# A nanobody against ENR92_05010, step by step

The starting design was a 118-residue nanobody modelled against UPF0235 protein ENR92_05010, from a Deltaproteobacteria bacterium. All structures and binding effects described here were computed, not measured.

Target: MARTFWVNVKPRARREAVVRRAQDEFLVTIHAPPADGEANRRLIELLAEFFHTAKSNIRILRGQKSRRKLIQVD

Starting nanobody: QVQLVESGGGLVQAGGSLRLSCAASRSGLIIFFMGWYRQAPGKQRELVADITRFGNAGYADSVKGRFTIARDNAKNTAYLQMNSLKPEDTAVYYCNAFLRRGGPQDLWGQGTQVTVSS

The two are predicted to dock like this:
């Protein structure tokens, strides 16, 4: 059963974390810089680890190039 | 079946303290967040505080410095210490656990009334 969340991404962070801001909204901090899809790849890895699931269960539905993303988790 | 068992609410004078507890009825669950939301009459339910299974806590701006959340993963139990309570903290406080069961789910407690008199 898939669910969607808004995720605000903060790249170049000292600590990586998943923080809940509201029921369907997260702030995710990542070490990776924002360039060349690297942030998106790390975001998917971090969310998969956090949700204890496979990377294929995490998809960016909207905001591929934006700090604010709509994420689907299966 | 998993239930959240809440305790610790009540009536307190402004400036006082209360401690809320919330325990999942089953062990062995991976709970991503445990925390509390609150709802006052005529208002939307708002996140008060939560804490990840890794110990990272978040707080609403209105409670920062006054409330502290902690979690015991072995017992699947969270605690909310509420200090320096104000009348505006009056609400029903709902324990929430965010976990995966077939997909990401929120589990809710029955709610606990907290009333802060001036």
């Amino acid at each position: 059963m898939a669910r969607t969340f808004w995720v605000n991404v903060k790249p170049r962070a000292r600590r990586e974390a998943v923080v809940r801001r509201a029921q369907d909204e997260f702030l995710v901090t990542i070490h990776a810089p924002p360039a060349d899809g690297e942030a998106n790849r790390r975001l998917i890895e971090l969310l998969a680890e956090f949700f204890h699931t496979a990377k294929s269960n995490i998809r960016i539905l909207r905001g591929q190039k934006s700090r604010r993303k709509l994420i689907q988790v299966d | 079946q998993v239930q959240l068992v809440e305790s610790g609410g009540g009536l307190v004078q402004a400036g006082g303290s209360l401690r809320l507890s919330c325990a999942a009825s089953r062990s062995g669950l991976i709970i991503f967040f445990m925390g509390w939301y609150r709802q006052a009459p005529g208002k939307q339910r708002e996140l008060v505080a939560d804490i990840t299974r890794f110990g990272n806590a978040g707080y609403a701006d209105s409670v920062k410095g006054r409330f502290t959340i902690a979690r015991d993963n072995a017992k699947n139990t969270a605690y909310l210490q509420m200090n320096s309570l104000k009348p505006e903290d009056t609400a029903v406080y709902y324990c929430n656990a965010f976990l995966r069961r077939g997909g990401p789910q929120d589990l809710w407690g029955q709610g606990t009334q907290v009333t802060v008199s001036s």

Numbering runs sequentially along each chain, not by an antibody scheme. In CDR1, the nanobody's Phe32 and Phe33 met the target's helical Phe50 and nearby residues. In CDR3, Phe98 and Pro104 covered a nonpolar patch around target Phe5, while Asp106 formed salt bridges with target Arg3 and Arg20.

## Across the CDR loops

With Arg100Thr/Pro104Asp, the modelled complex seemed far more loosely bound. Arg100 had hydrogen-bonded to the target's Thr53 and Asp74 backbone, and Pro104 had rested on target Phe5 and Val73. The variant had no reliable pose. A carboxylate on that nonpolar patch may be costly, but the changes were not tested separately.

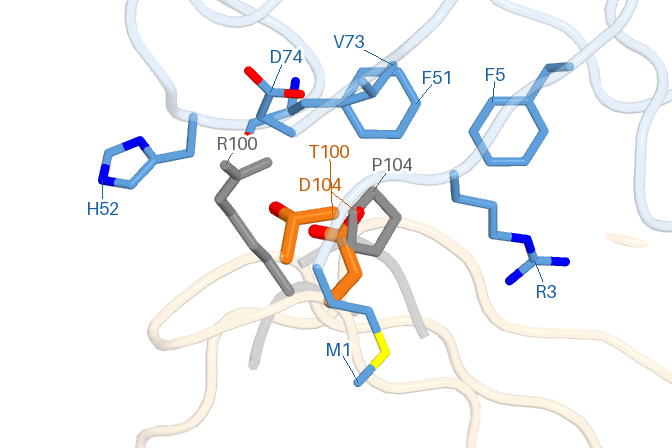
Arg100Thr/Pro104Asp overlaid on the earlier pose, with old side chains gray, new ones orange and target residues, including Phe5, Val73 and Asp74, blue. The close-ups each come from a single predicted structure, whose polar contacts are dashed; the discussion ignores those that don't recur across predictions.

Phe33Tyr/Asn56Tyr sharply reduced predicted binding relative to the start. Phe33 had nestled against target Val18, Arg20, Phe26 and Phe50, whereas Asn56 had no steady partner. Either larger side chain might have crowded the interface, but no dependable pose emerged to show it.

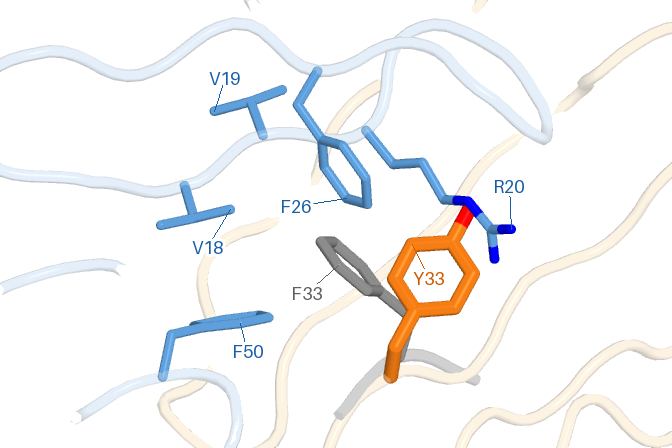
Phe33Tyr overlaid on the earlier pose, near target Val18, Arg20, Phe26 and Phe50.

In the calculations, Arg53Leu appeared to boost binding, and this variant became the incumbent, the best design so far. It traded a hydrogen bond to the target's Glu49 backbone for a glancing contact with target His52. Elsewhere, binder Phe32 gained target His52, Tyr37 bonded to the target's Gln23 backbone, and Arg100 reached target Phe51, although Phe98 left target Phe26. The benefit may have come from this wider resettling.

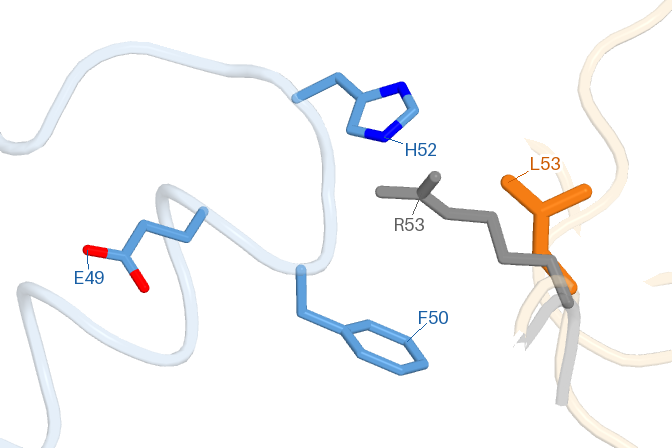
Arg53Leu beside target Glu49, Phe50 and His52.

## The target's arginines and helix

With Asp106Asn, affinity was expected to fall steeply. Asparagine has nearly the shape of aspartate but lacks the charge for salt bridges with target Arg3 and Arg20. The variant could not be placed confidently, suggesting that this charge helped anchor the nanobody.

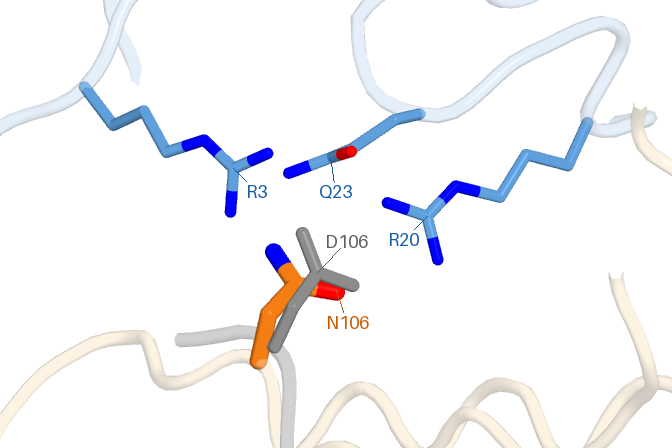
Asp106Asn overlaid on the earlier pose, near target Arg3, Arg20 and Gln23.

Phe32Leu/Asp106Glu left the modelled complex much more loosely bound. It shrank the side chain lying on target Phe50, Phe51 and His52, and lengthened the acid facing the target's arginines. No trustworthy pose resulted, and this step alone could not apportion the loss.

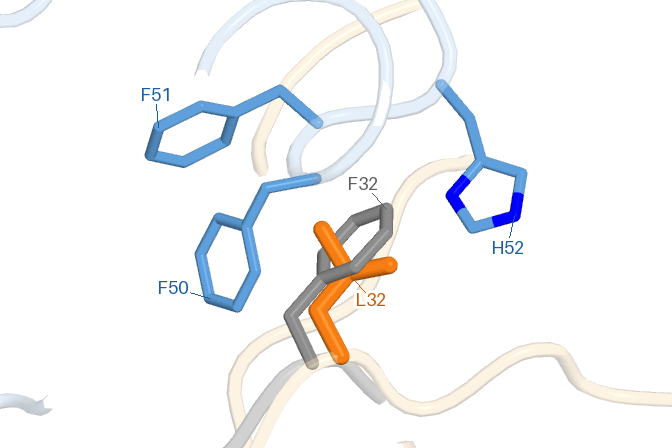
Phe32Leu beside target Phe50, Phe51 and His52.

## Along the target's strands

What Gly58Ala did to predicted binding was essentially nothing, so the incumbent stayed. Glycine had made no steady contact, and the added methyl only grazed target Val19.

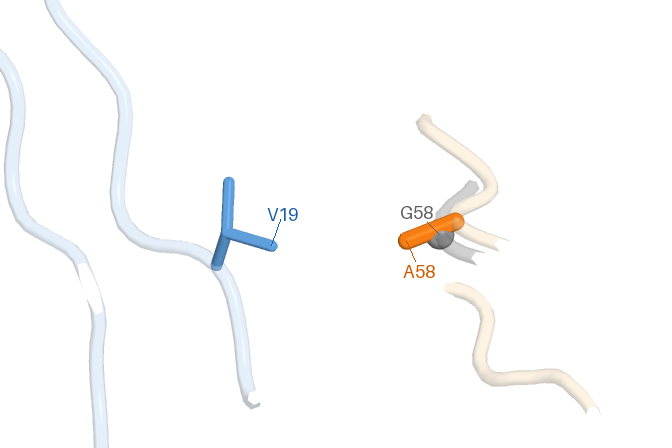
Gly58Ala beside target Val19.

Phe33Ala appeared to boost computed binding and was carried forward with Arg53Leu. The ring had lain against target Arg20, Phe26 and Phe50, while alanine made no lasting contact. However, binder Asp50 now met target Arg20, and Phe98 regained target Phe26. Binder Phe54 shifted from target Phe50 to Glu49, and Arg100 stopped packing against target Phe51 and Thr53. Removing the bulky ring plausibly let its neighbours fit better.

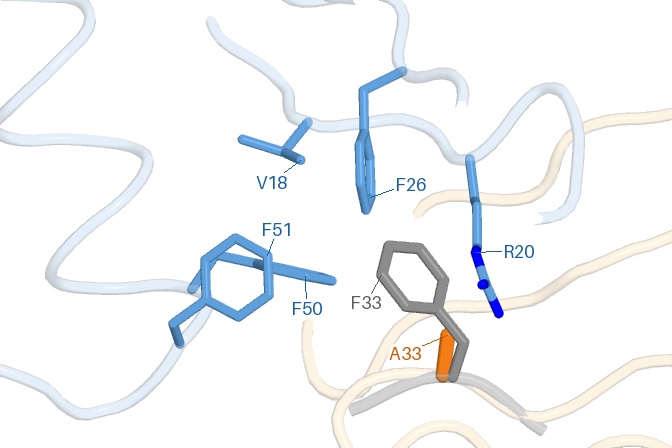
Phe33Ala beside target Arg20, Phe26 and Phe50.

## The CDR3 contacts

Pro104Tyr was predicted to decrease affinity greatly. Proline had touched target Arg3, Phe5, Phe51 and Val73, with a backbone hydrogen bond to Arg3. Tyrosine gave up that bond and Phe5, and bonded to the target's Asp74 backbone. Meanwhile, Arg100 lost its bonds to the target's Phe51 and Asp74 backbones, and Phe98 lost target Phe26. Compact, rigid proline probably held the loop in a better shape.

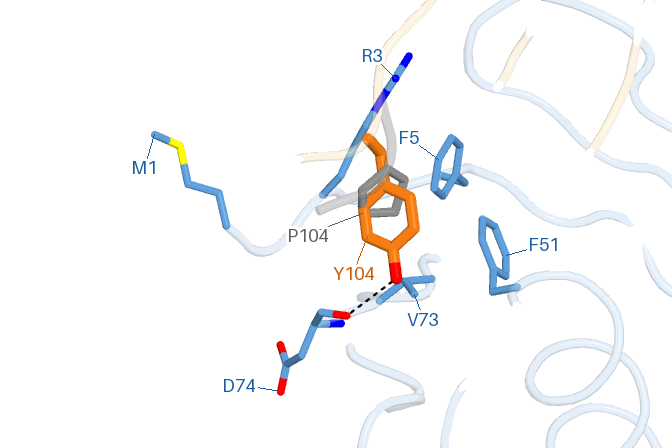
Pro104Tyr beside target Arg3, Phe5, Phe51, Val73 and Asp74.

With Arg100His/Asp106Thr, the computed complex seemed far looser and had no convincing pose. Histidine may have been too short to replace Arg100's bonds to the target backbone, and threonine could not form Asp106's salt bridges. Either or both could have contributed.

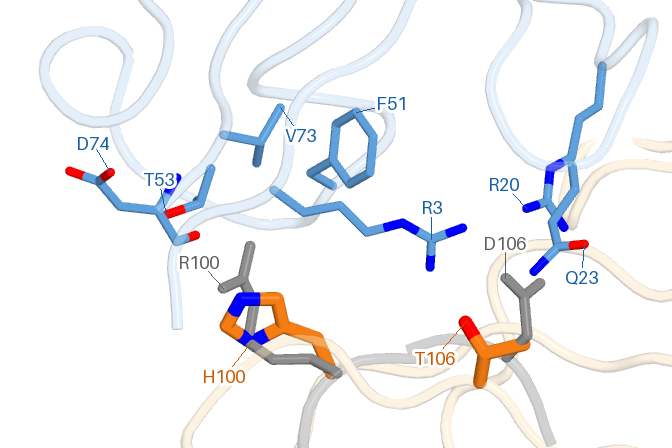
Arg100His/Asp106Thr overlaid on the earlier pose, near target Arg3, Arg20, Phe51 and Asp74.

## CDR2 and CDR1

Gly58Ala, now on the incumbent carrying Ala33, greatly reduced predicted binding. Gly58 had been brushing target Val19 and Arg21, so there may have been less room for a methyl in this setting. With no reliable pose for the variant, the contacts did not settle the cause.

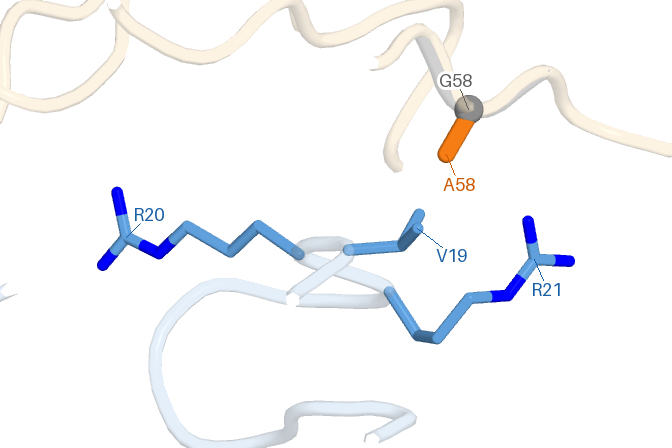
Gly58Ala overlaid on the earlier pose, near target Val19, Arg20 and Arg21.

Phe32Leu alone appeared neutral in the predictions and was not kept. Leucine preserved the packing against target Phe50 and Phe51, suggesting that an aromatic ring was unnecessary. Binder Arg100 exchanged its bond to the target's Phe51 backbone for packing on that residue and a bond to target Thr53. Pro104 lost its bond to target Arg3, and Asp106 its packing on target Gln23.

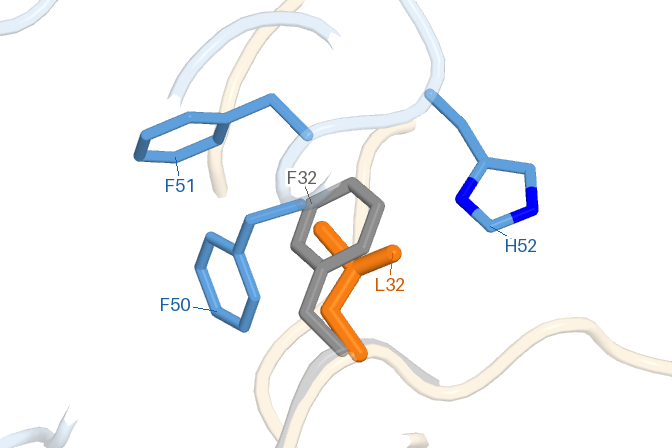
Phe32Leu beside target Phe50, Phe51 and His52.

## Position 106 and the arginines

When Asp106Asn was tried on this incumbent, expected affinity again dropped steeply, and no clear pose was found. Aspartate had engaged target Gln23 as well as Arg3 and Arg20. An amide can still hydrogen-bond, so the missing charge was the likely cause.

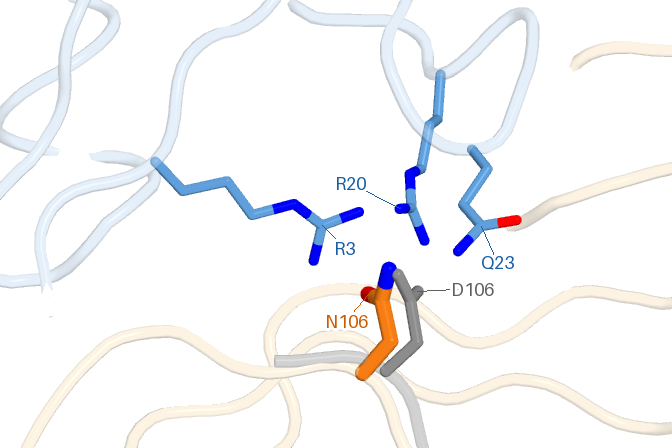
Asp106Asn overlaid on the earlier pose, near target Arg3, Arg20 and Gln23.

With Asp106Glu, the modelled complex seemed much more loosely bound and could not be placed reliably. Glutamate kept the charge but added a methylene. The target's arginines apparently required the acid at a particular distance, which could also explain the earlier Phe32Leu/Asp106Glu result.

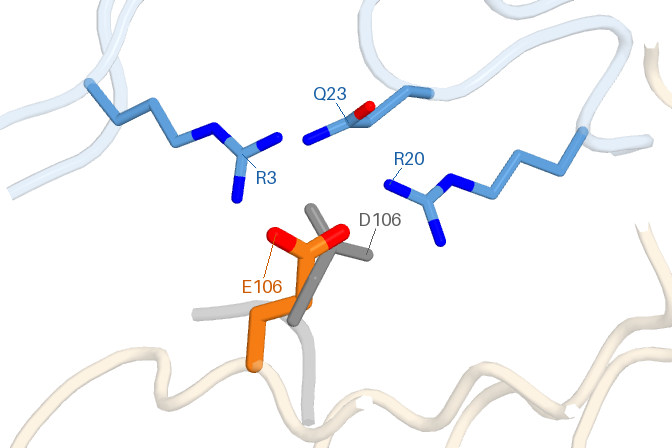
Asp106Glu overlaid on the earlier pose, near target Arg3, Arg20 and Gln23.

## The aromatic patch and its surroundings

Phe32Leu/Pro104Tyr cut predicted binding far below the incumbent's. Both original residues had touched target Phe51, and the variant had no dependable pose. Given how each change had fared alone, tyrosine was the likelier cause.

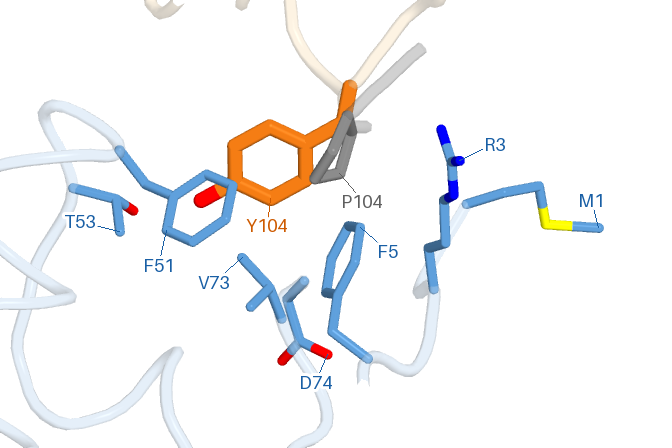
Pro104Tyr overlaid on the earlier pose, near target Arg3, Phe5, Phe51 and Val73.

Phe32Leu/Gly58Ala appeared to boost computed binding and gave a new incumbent. Leu32 stayed on target Phe50 and Phe51, while Ala58 settled against target Arg21, which glycine had only skimmed. Binder Phe54 returned from target Glu49 to Phe50. As with Phe32Leu alone, Arg100 rearranged around target Phe51 and Thr53, and Pro104 lost its bond to target Arg3. Separately, on the same incumbent, these changes had been neutral and very harmful, respectively. Perhaps the smaller leucine allowed a shift that accommodated the methyl.

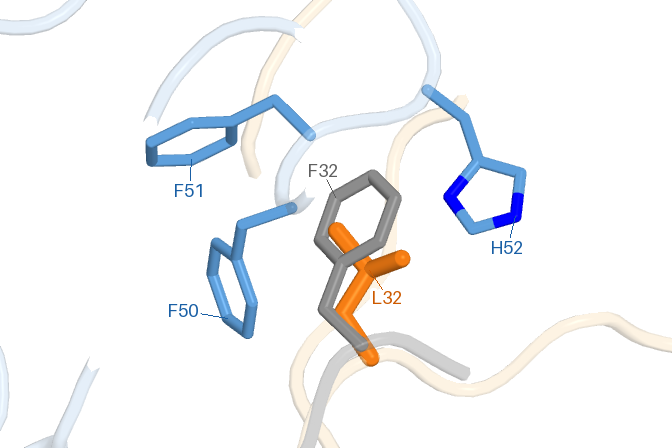
Phe32Leu beside target Phe50, Phe51 and His52.

With Phe98Gln, affinity was expected to decrease sharply, and the change was dropped. Phe98 had sat among target Phe5, Arg20, Phe26, Phe50 and Phe51. The variant yielded no credible pose, probably because a polar amide suited this largely aromatic pocket poorly.

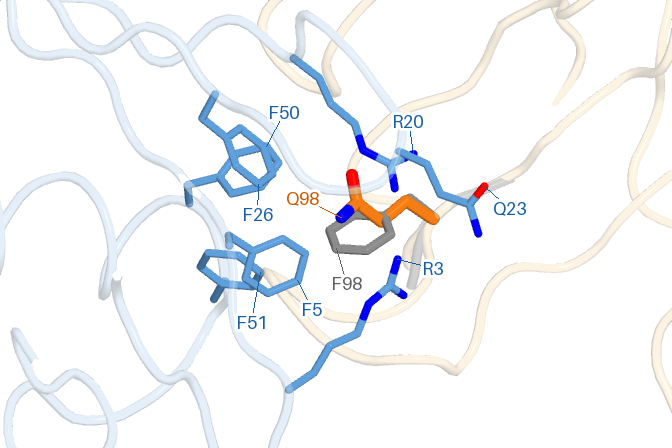
Phe98Gln overlaid on the earlier pose, near target Phe5, Arg20, Phe26, Phe50 and Phe51.

## The whole interface

The best design carried Phe32Leu/Phe33Ala/Arg53Leu/Gly58Ala. It was predicted to bind far better than the start, with a confidently modelled interface.

Final nanobody: QVQLVESGGGLVQAGGSLRLSCAASRSGLIILAMGWYRQAPGKQRELVADITLFGNAAYADSVKGRFTIARDNAKNTAYLQMNSLKPEDTAVYYCNAFLRRGGPQDLWGQGTQVTVSS

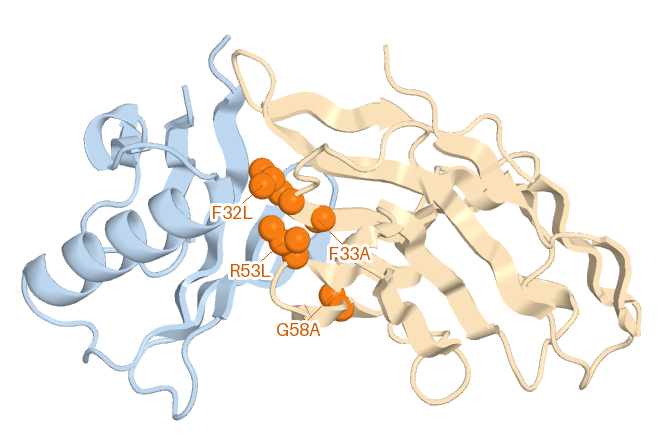
The final complex, with the target pale blue, the nanobody pale orange and side chains that differ from the start as orange spheres.

The predictions favored a binder anchored through CDR3: phenylalanine at 98 in the target's aromatic pocket, proline at 104 against target Phe5 and Val73, and aspartate at 106 facing target Arg3 and Arg20. Arg100 also stayed, bonding to target Thr53 and Asp74, though it was never changed alone. They disfavored polar glutamine at 98, bulky tyrosine at 104, and either neutralizing or lengthening the acid at 106.

Around that core, the predictions favored modest nonpolar side chains: alanine at 33, leucine at 53, and leucine at 32 against the target's helix, paired with alanine at 58. That last alanine is best avoided on its own, since it improved predicted binding only alongside Leu32.